Client: A histidine sits among the helices where my nanobody is modelled to meet its target, heme oxygenase from Pedobacter.
The target sequence is: MLQEKLKASTALLHDELENLMFVKSIMQRTLNVPQYRQILLTNYLAHLYYEEQIHQSISKQLAEALNIDKRKKTDALIADLRDVNLSVANLAKKFPVAEVSIPSESFALGAMYVLEGATLGGSVIVKQLLLNPNFPRDYSFNYYNVYAKDLMKNWQQFVAVLNTLPDEEHEQAIDGANFMFSAIAQLAKQIKDLEVEKSKDN
The starting nanobody is: QVQLVETGGGLVQPGGSLKLSCAASGSISSLAWMGWYRQAPGKQRELVATMYANDLTYSEDSVKGRFTISRDNAKNTVYLQMNSLKPEDTAVYYCNALEPFRGYSQYWGQGTQVTVSS

This is the structural model for those sequences.
């Protein structure tokens, strides 16, 4: 099954990304608001730069099967950025849009495996953040709950589409997933480095 | 190794009730989500209800108000209370668990037959 190949081929990059995105601190309930801001910004830029281009590279037939218009997550991320006092206008200036080449539909679906897969942890993450004393009770966590009750249905629809890919397309899907993990990791490193420079400046 | 074992299926008359249980064993994460699917003869398997890690639940419209999903975290067990059963609820019911991190592994039980008939 392609999903098992994606899991195996991306495991190391997935581990690196979890470290960069403070998953240990989330699970230990020690995450702080500056770290949460870094997580939000990383996810926002990843979706801003890549999500629409990925969606537009999927055929009309598969886009209908995926209900692709309901998979846009940038509005939820914009709403959550307000909780941490980040302005979309200022972010666009600091982080100009990167040019992305999406070479095939199978590559796009592989990249989507990463973006859609990231939503699966959201209910766990929200539970841990609500139990973390560092966090205000009025944060909305819209991104982590973007699919709400439809989360399992949306994931199963996506896996069903992945399973339609013939074997000769599997390498393109693997390349897309590795690309997406690497792109998010690069954003996370850039953002972390900017926060370190701010701390030195006071 | 994760194993899911369903119990509680059987034959029941229309309007009756059943309670399905699914016990998870092995190294499943306490953060996994668990739920129920069903497959009627000649139909595709469909999602019935799921319990997410944050206790948010989903129920398909055709069973809303009649079926209730619940979970006992200490026993790693999910339940489906099925009330006001109809002949169209006749299906094999499958327990499902999903790990929300790390490759999103899914586990399936072998299924339990529910038959609603006079």
């Amino acid at each position: 099954m392609l999903q098992e190949k994606l899991k195996a081929s991306t495991a190391l990059l997935h581990d690196e990304l979890e470290n960069l995105m403070f998953v240990k601190s989330i699970m230990q309930r020690t995450l702080n608001v500056p770290q949460y801001r870094q997580i939000l910004l990383t996810n926002y830029l990843a979706h801003l730069y890549y999500e629409e281009q990925i969606h537009q590279s999927i055929s009309k037939q598969l886009a209908e099967a995926l209900n692709i218009d309901k998979r846009k997550k940038t509005d939820a991320l914009i709403a959550d950025l307000r909780d941490v006092n980040l302005s979309v206008a200022n972010l666009a200036k600091k982080f100009p849009v990167a040019e992305v080449s999406i070479p095939s539909e199978s590559f796009a679906l592989g990249a989507m495996y990463v973006l859609e897969g990231a939503t699966l942890g959201g209910s766990v993450i929200v539970k841990q953040l609500l139990l973390n004393p560092n966090f205000p009770r009025d944060y909305s966590f819209n991104y982590y709950n973007v699919y709400a009750k439809d989360l399992m249905k949306n994931w199963q629809q996506f896996v069903a589409v992945l399973n339609t890919l013939p074997d000769e397309e599997h390498e393109q899907a693997i390349d897309g997933a590795n690309f997406m993990f690497s792109a998010i990791a690069q954003l996370a490193k850039q953002i972390k480095d900017l926060e370190v420079e701010k701390s030195k400046d006071n | 190794q994760v194993q899911l074992v369903e119990t509680g299926g059987g034959l029941v008359q229309p309007g009756g009730s059943l309670k399905l249980s699914c016990a998870a064993s092995g190294s499943i994460s306490s953060l996994a989500w668990m739920g129920w699917y069903r497959q009627a003869p000649g139909k595709q398997r469909e999602l019935v209800a799921t319990m997410y890690a944050n206790d948010l639940t989903y129920s398909e419209d055709s069973v809303k108000g009649r079926f209730t999903i619940s979970r006992d975290n200490a026993k790693n067990t999910v339940y489906l209370q099925m009330n006001s059963l109809k002949p169209e609820d006749t299906a094999v019911y499958y327990c499902n668990a999903l790990e929300p991190f790390r490759g999103y592994s899914q586990y399936w039980g072998q299924g339990t037959q529910v038959t609603v008939s006079s």

Consultant: That histidine is the target's H14, numbering sequentially along each chain rather than by an antibody scheme. Every structure and outcome here is computed by a predictive model, with no assay behind it.

Client: The binder's G103, in CDR3, just grazes the target's Q3, K7, H14 and Y113. Does G103F outperform the starting design?

Consultant: No, it is predicted to underperform badly, and no reliable pose emerges. Glycine takes little room and allows unusual backbone angles, so a phenyl ring may crowd the site or distort the loop.

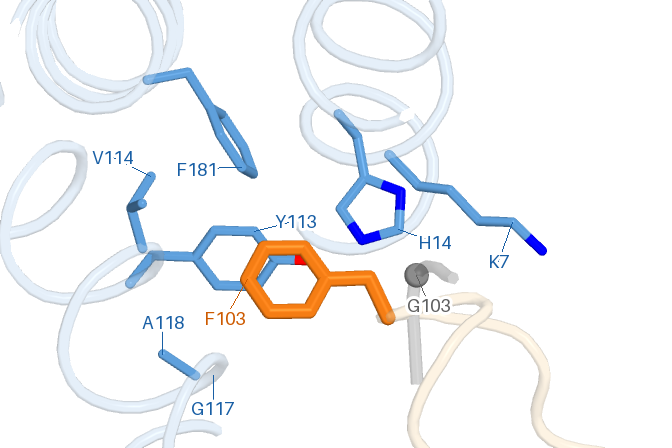
G103F near the target's K7, H14 and Y113, with the old side chain gray, the new one orange and target residues blue. The close-ups each come from a single predicted structure, whose polar contacts are dashed; some don't hold up in repeat predictions, and the text doesn't count them.

Client: Next door, the binder's Y104 lies against the target's H14, Y113, G117, L120 and W155, and hydrogen-bonds to the G117 backbone. Does Y104L strengthen or weaken the complex?

Consultant: It weakens the predicted complex greatly, leaving its arrangement uncertain. Leucine is shorter and has neither ring nor hydroxyl, so it probably cannot span this pocket.

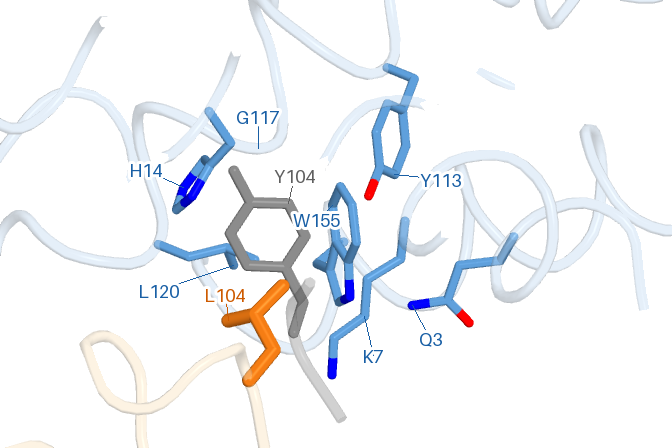
Y104L with the target's H14, Y113, G117, L120 and W155.

Client: F101, also in CDR3, rests on the target's G121, V124 and I125. After F101W, how well does the nanobody bind?

Consultant: Probably much less well, and the model cannot place it with confidence. The larger indole may overfill this small hydrophobic patch.

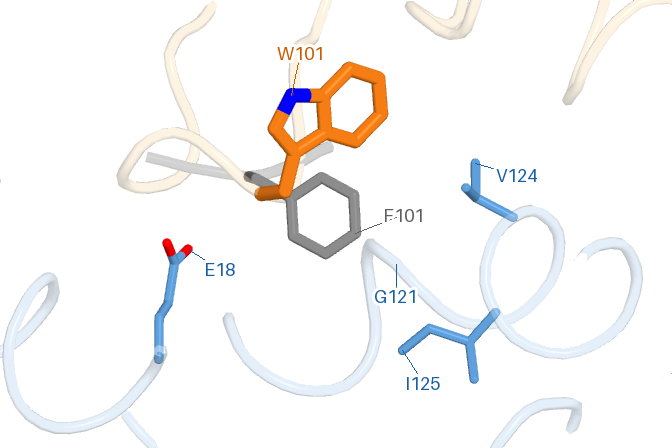
F101W beside the target's G121, V124 and I125.

Client: In CDR2, N54 touches the target's S123. Might N54T be expected to bind more poorly?

Consultant: Yes, poorer binding is expected, with no dependable pose. Threonine branches close to the backbone and may suit this turn less than asparagine does.

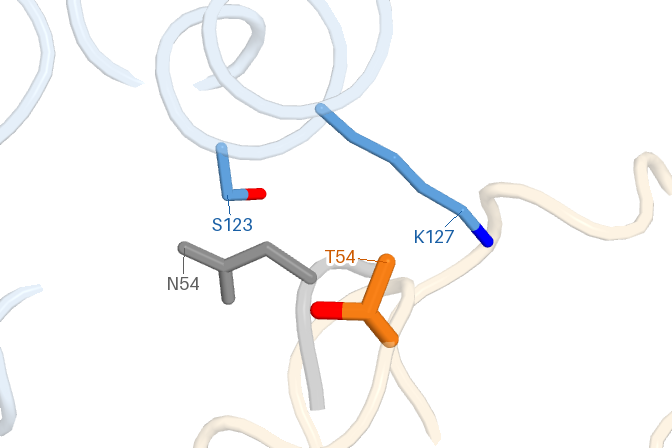
N54T, laid onto the earlier design's pose, near the target's S123 and K127.

Client: Y58, in the same loop, leans on the target's K149. Does Y58R hold on more tightly?

Consultant: Seemingly not; its predicted grip loosens sharply and its position becomes unclear. Arginine brings positive charge toward a lysine, so repulsion is a plausible cause.

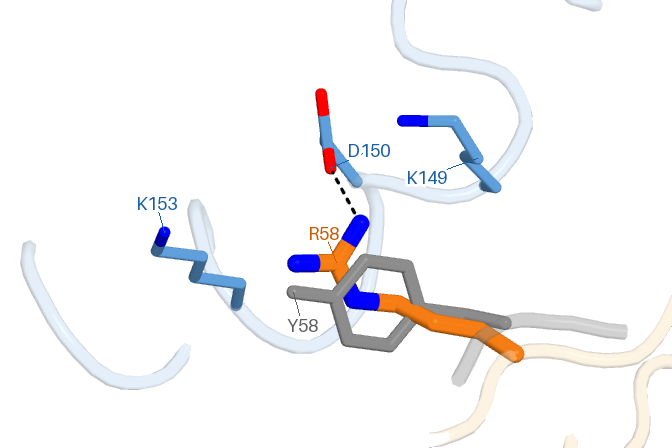
Y58R with the target's K149, D150 and K153.

Client: The binder's A53 sits against the target's V124. Does A53S outperform the starting design?

Consultant: No, it falls far short in the prediction and has no convincing pose. A hydroxyl beside valine may give up water without finding a partner.

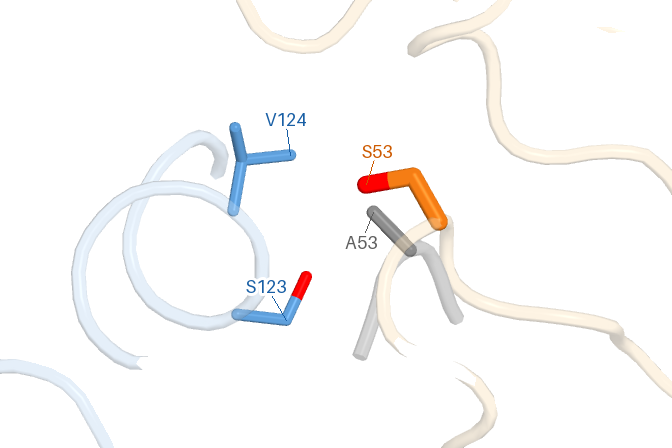
A53S beside the target's S123 and V124.

Client: Back to F101, on the target's G121, V124 and I125. Does F101H strengthen or weaken the complex?

Consultant: It is computed to weaken it, and the pose is uncertain. Histidine keeps a flat ring, but a smaller, more polar one that likely covers these nonpolar residues poorly.

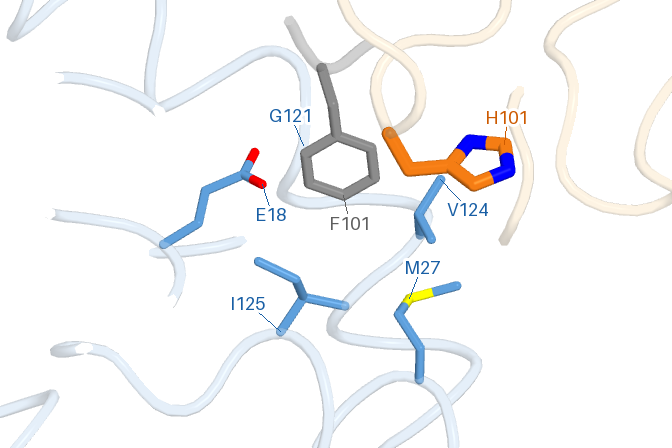
F101H with the target's E18, G121, V124 and I125.

Client: And histidine in place of Y104, which reaches from the target's H14 to W155? How well does Y104H bind?

Consultant: Probably far less well, without a trustworthy pose. An aromatic ring alone seems insufficient, perhaps because histidine lacks tyrosine's reach and hydrophobic surface.

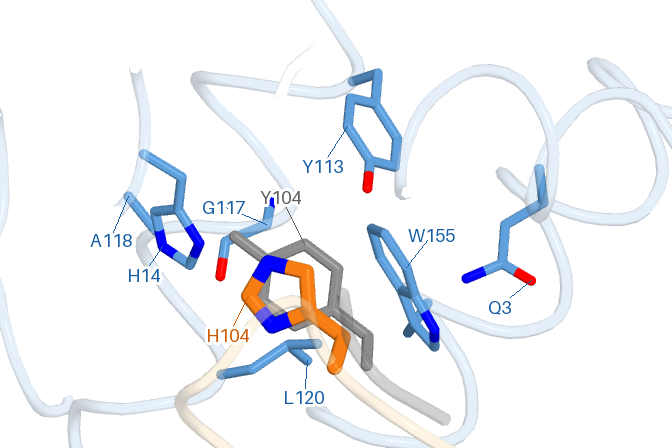
Y104H among the target's H14, Y113, G117 and W155.

Client: G103 only brushes the target around K7 and Y113. Might G103L be expected to bind more poorly?

Consultant: Yes, predicted binding drops, though less than with phenylalanine, and again no pose is secure. Both results suggest that this position needs glycine's small size or flexibility.

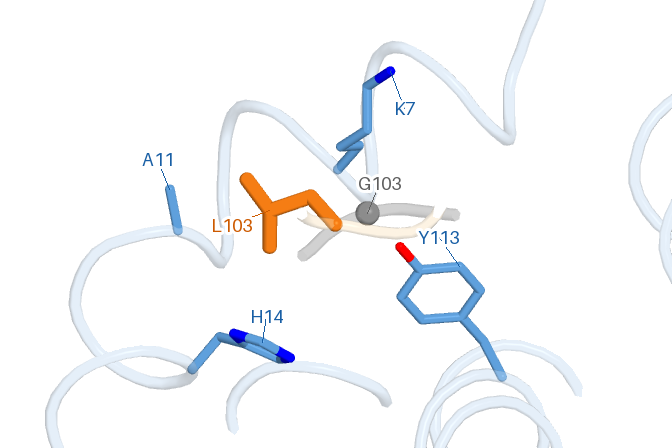
G103L near the target's K7, A11, H14 and Y113.

Client: F101Y adds just a hydroxyl to the ring covering the target's G121, V124 and I125. Does it hold on more tightly?

Consultant: Seemingly not; the modelled grip is much looser and the placement doubtful. Even that addition may bring too much length or polarity.

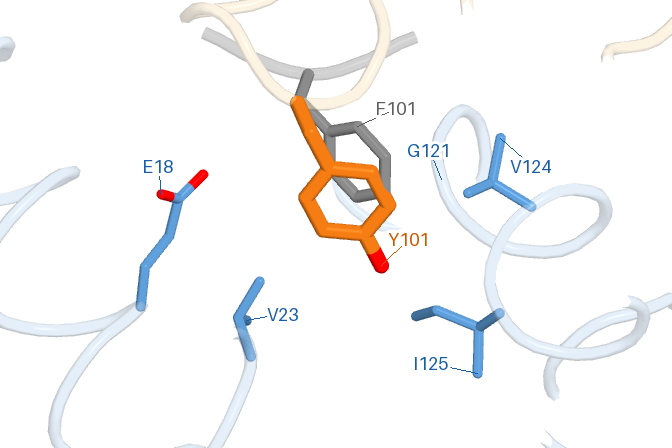
F101Y with the target's V23, G121, V124 and I125.

Client: F101D puts an acid on that same patch. Does it outperform the starting design?

Consultant: No, it is predicted to do far worse, with no settled pose. Aspartate removes the ring and presumably leaves a charge against nonpolar surface. The starting design remains the best so far.

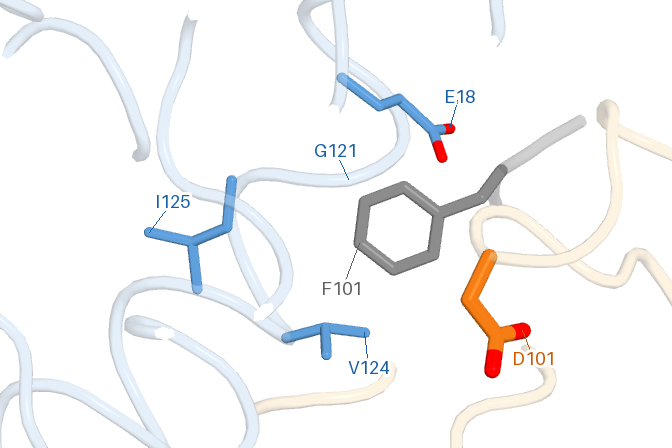
F101D, laid onto the earlier design's pose, near the target's E18, G121, V124 and I125.

Client: T57, in CDR2, makes only glancing contact with the target's K149. Does T57I strengthen or weaken the complex?

Consultant: It strengthens the predicted complex, and this variant becomes the best design so far. I57 still only skims K149, so the contacts don't explain the gain. Isoleucine might steady the binder's own strand.

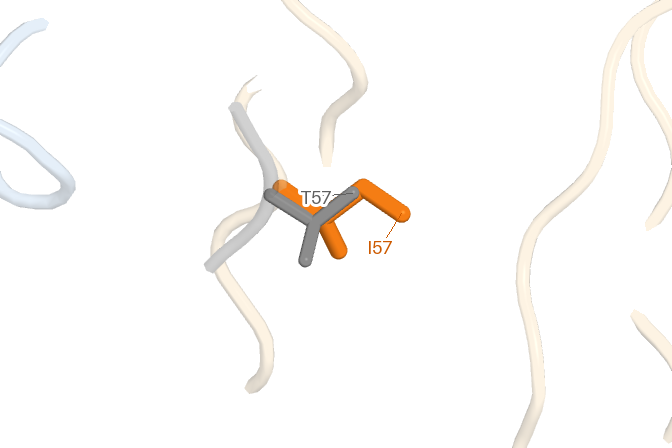
T57I, with no target residue close enough to be drawn.

Client: With T57I kept, consider the binder's Y52. It lies against the target's K149, L151 and M152 and hydrogen-bonds to their backbone. After Y52F, how well does it bind?

Consultant: Probably much less well than the best design so far, and the pose becomes unreliable. Only the hydroxyl is removed, which suggests that its hydrogen bonds anchor CDR2 in this arrangement.

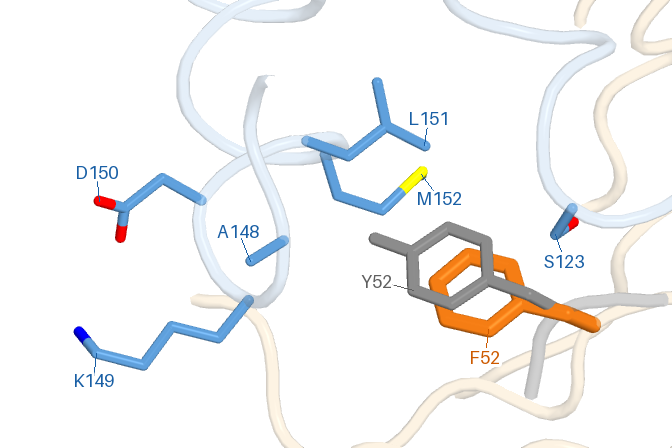
Y52F beside the target's K149, L151 and M152.

Client: Again on the T57I design, Y58 rests against the target's K149. Might Y58D be expected to bind more poorly?

Consultant: No; it should bind better, making T57I/Y58D the best design so far. D58 barely reaches K149 and M152, and the pose shifts. The binder's D55 gains a salt bridge to the target's K127, and Y52 settles against V124. The binder's W33 now hydrogen-bonds to the L120 backbone, giving up its packing on L120 and a hydrogen bond to S123, while the binder's L31 leaves V124. Negative charge near K149 would fit the opposite result with arginine, but the gain may come mostly from this rearrangement.

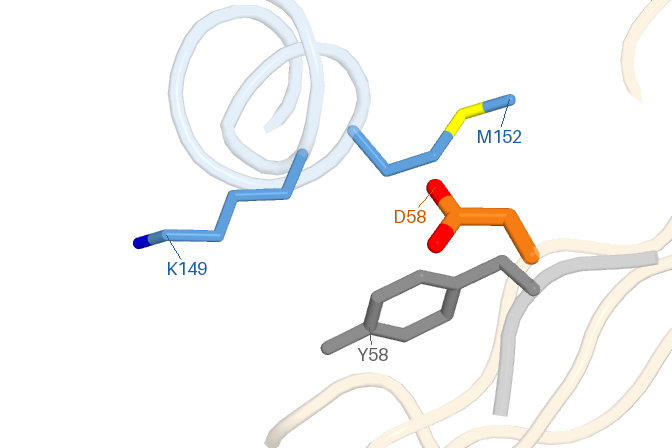
Y58D, with the old binder laid onto the new pose, near the target's K149 and M152.

Client: In that pose, Y104 contacts the target's H14, Y113, G117, L120 and W155, and its backbone hydrogen-bonds to Q3. Does adding Y104W make it hold on more tightly?

Consultant: Seemingly not; its predicted grip loosens. W104 keeps the packing partners, adds V114 and F181, and hydrogen-bonds to the G117 backbone, while the binder's L56 picks up S123. However, the bond to Q3 goes, as does the one from the binder's G103 backbone to Y113. The binder's L47 also leaves M152, and L56 leaves K127. The bigger ring probably fits only by nudging the rest out of place.

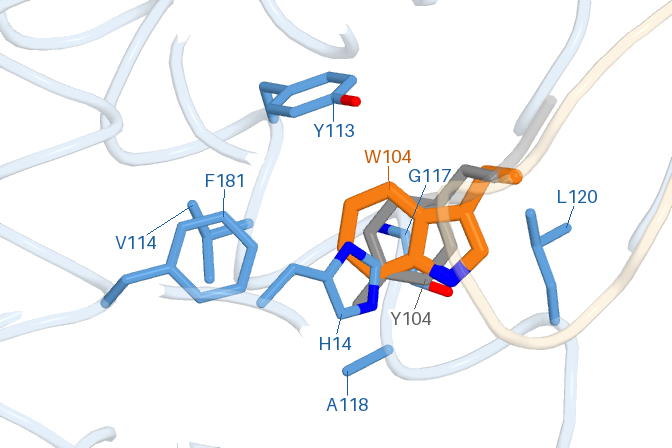
Y104W among the target's H14, Y113, V114, G117 and F181.

Client: A32, in CDR1, has no lasting contact with the target. Does adding A32G outperform T57I/Y58D?

Consultant: No, it underperforms by a wide margin in the prediction. G32 makes no stable contact either, and the binder's L47 loses the target's M152. That hardly explains so large a drop; glycine may loosen the backbone that positions neighbouring W33.

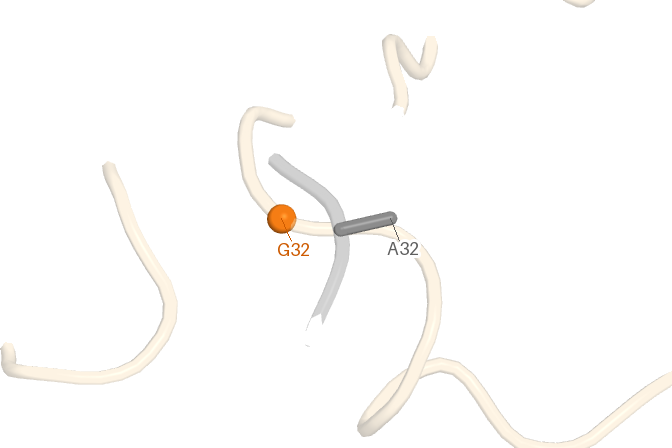
A32G, with no target residue near enough to be shown.

Client: Which design comes out best overall?

Consultant: T57I/Y58D, which is predicted to bind far better than the start and has a confidently modelled interface.
Its sequence is: QVQLVETGGGLVQPGGSLKLSCAASGSISSLAWMGWYRQAPGKQRELVATMYANDLIDSEDSVKGRFTISRDNAKNTVYLQMNSLKPEDTAVYYCNALEPFRGYSQYWGQGTQVTVSS

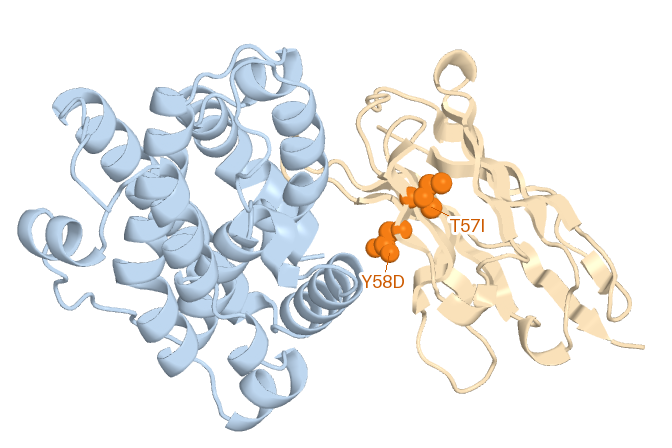
The whole final complex, with the target pale blue, the binder pale orange and the side chains of T57I/Y58D as orange spheres.

Client: So what does this target want from a binder?

Consultant: The predictions favor a closely fitted CDR3. They want phenylalanine at binder position 101 over the target's G121, V124 and I125, glycine at 103 beside Y113, and tyrosine at 104 in the pocket formed by H14, Y113, G117, L120 and W155.

Around that core, the binder's W33, L47, T50 and L98 cover the target's M152, while Y37 and Q106 hydrogen-bond to Q156 and D55 pairs with K127, though none of these is tested by replacement. In CDR2, isoleucine at 57 and aspartate at 58 are favored despite little direct contact. Y52, A53 and N54 look worth keeping, with the caveat that their replacements come before the pose shifts.

The predictions argue against larger or more polar residues at 101, bulk at 103, smaller or larger substitutes at 104, positive charge at 58, and glycine at 32.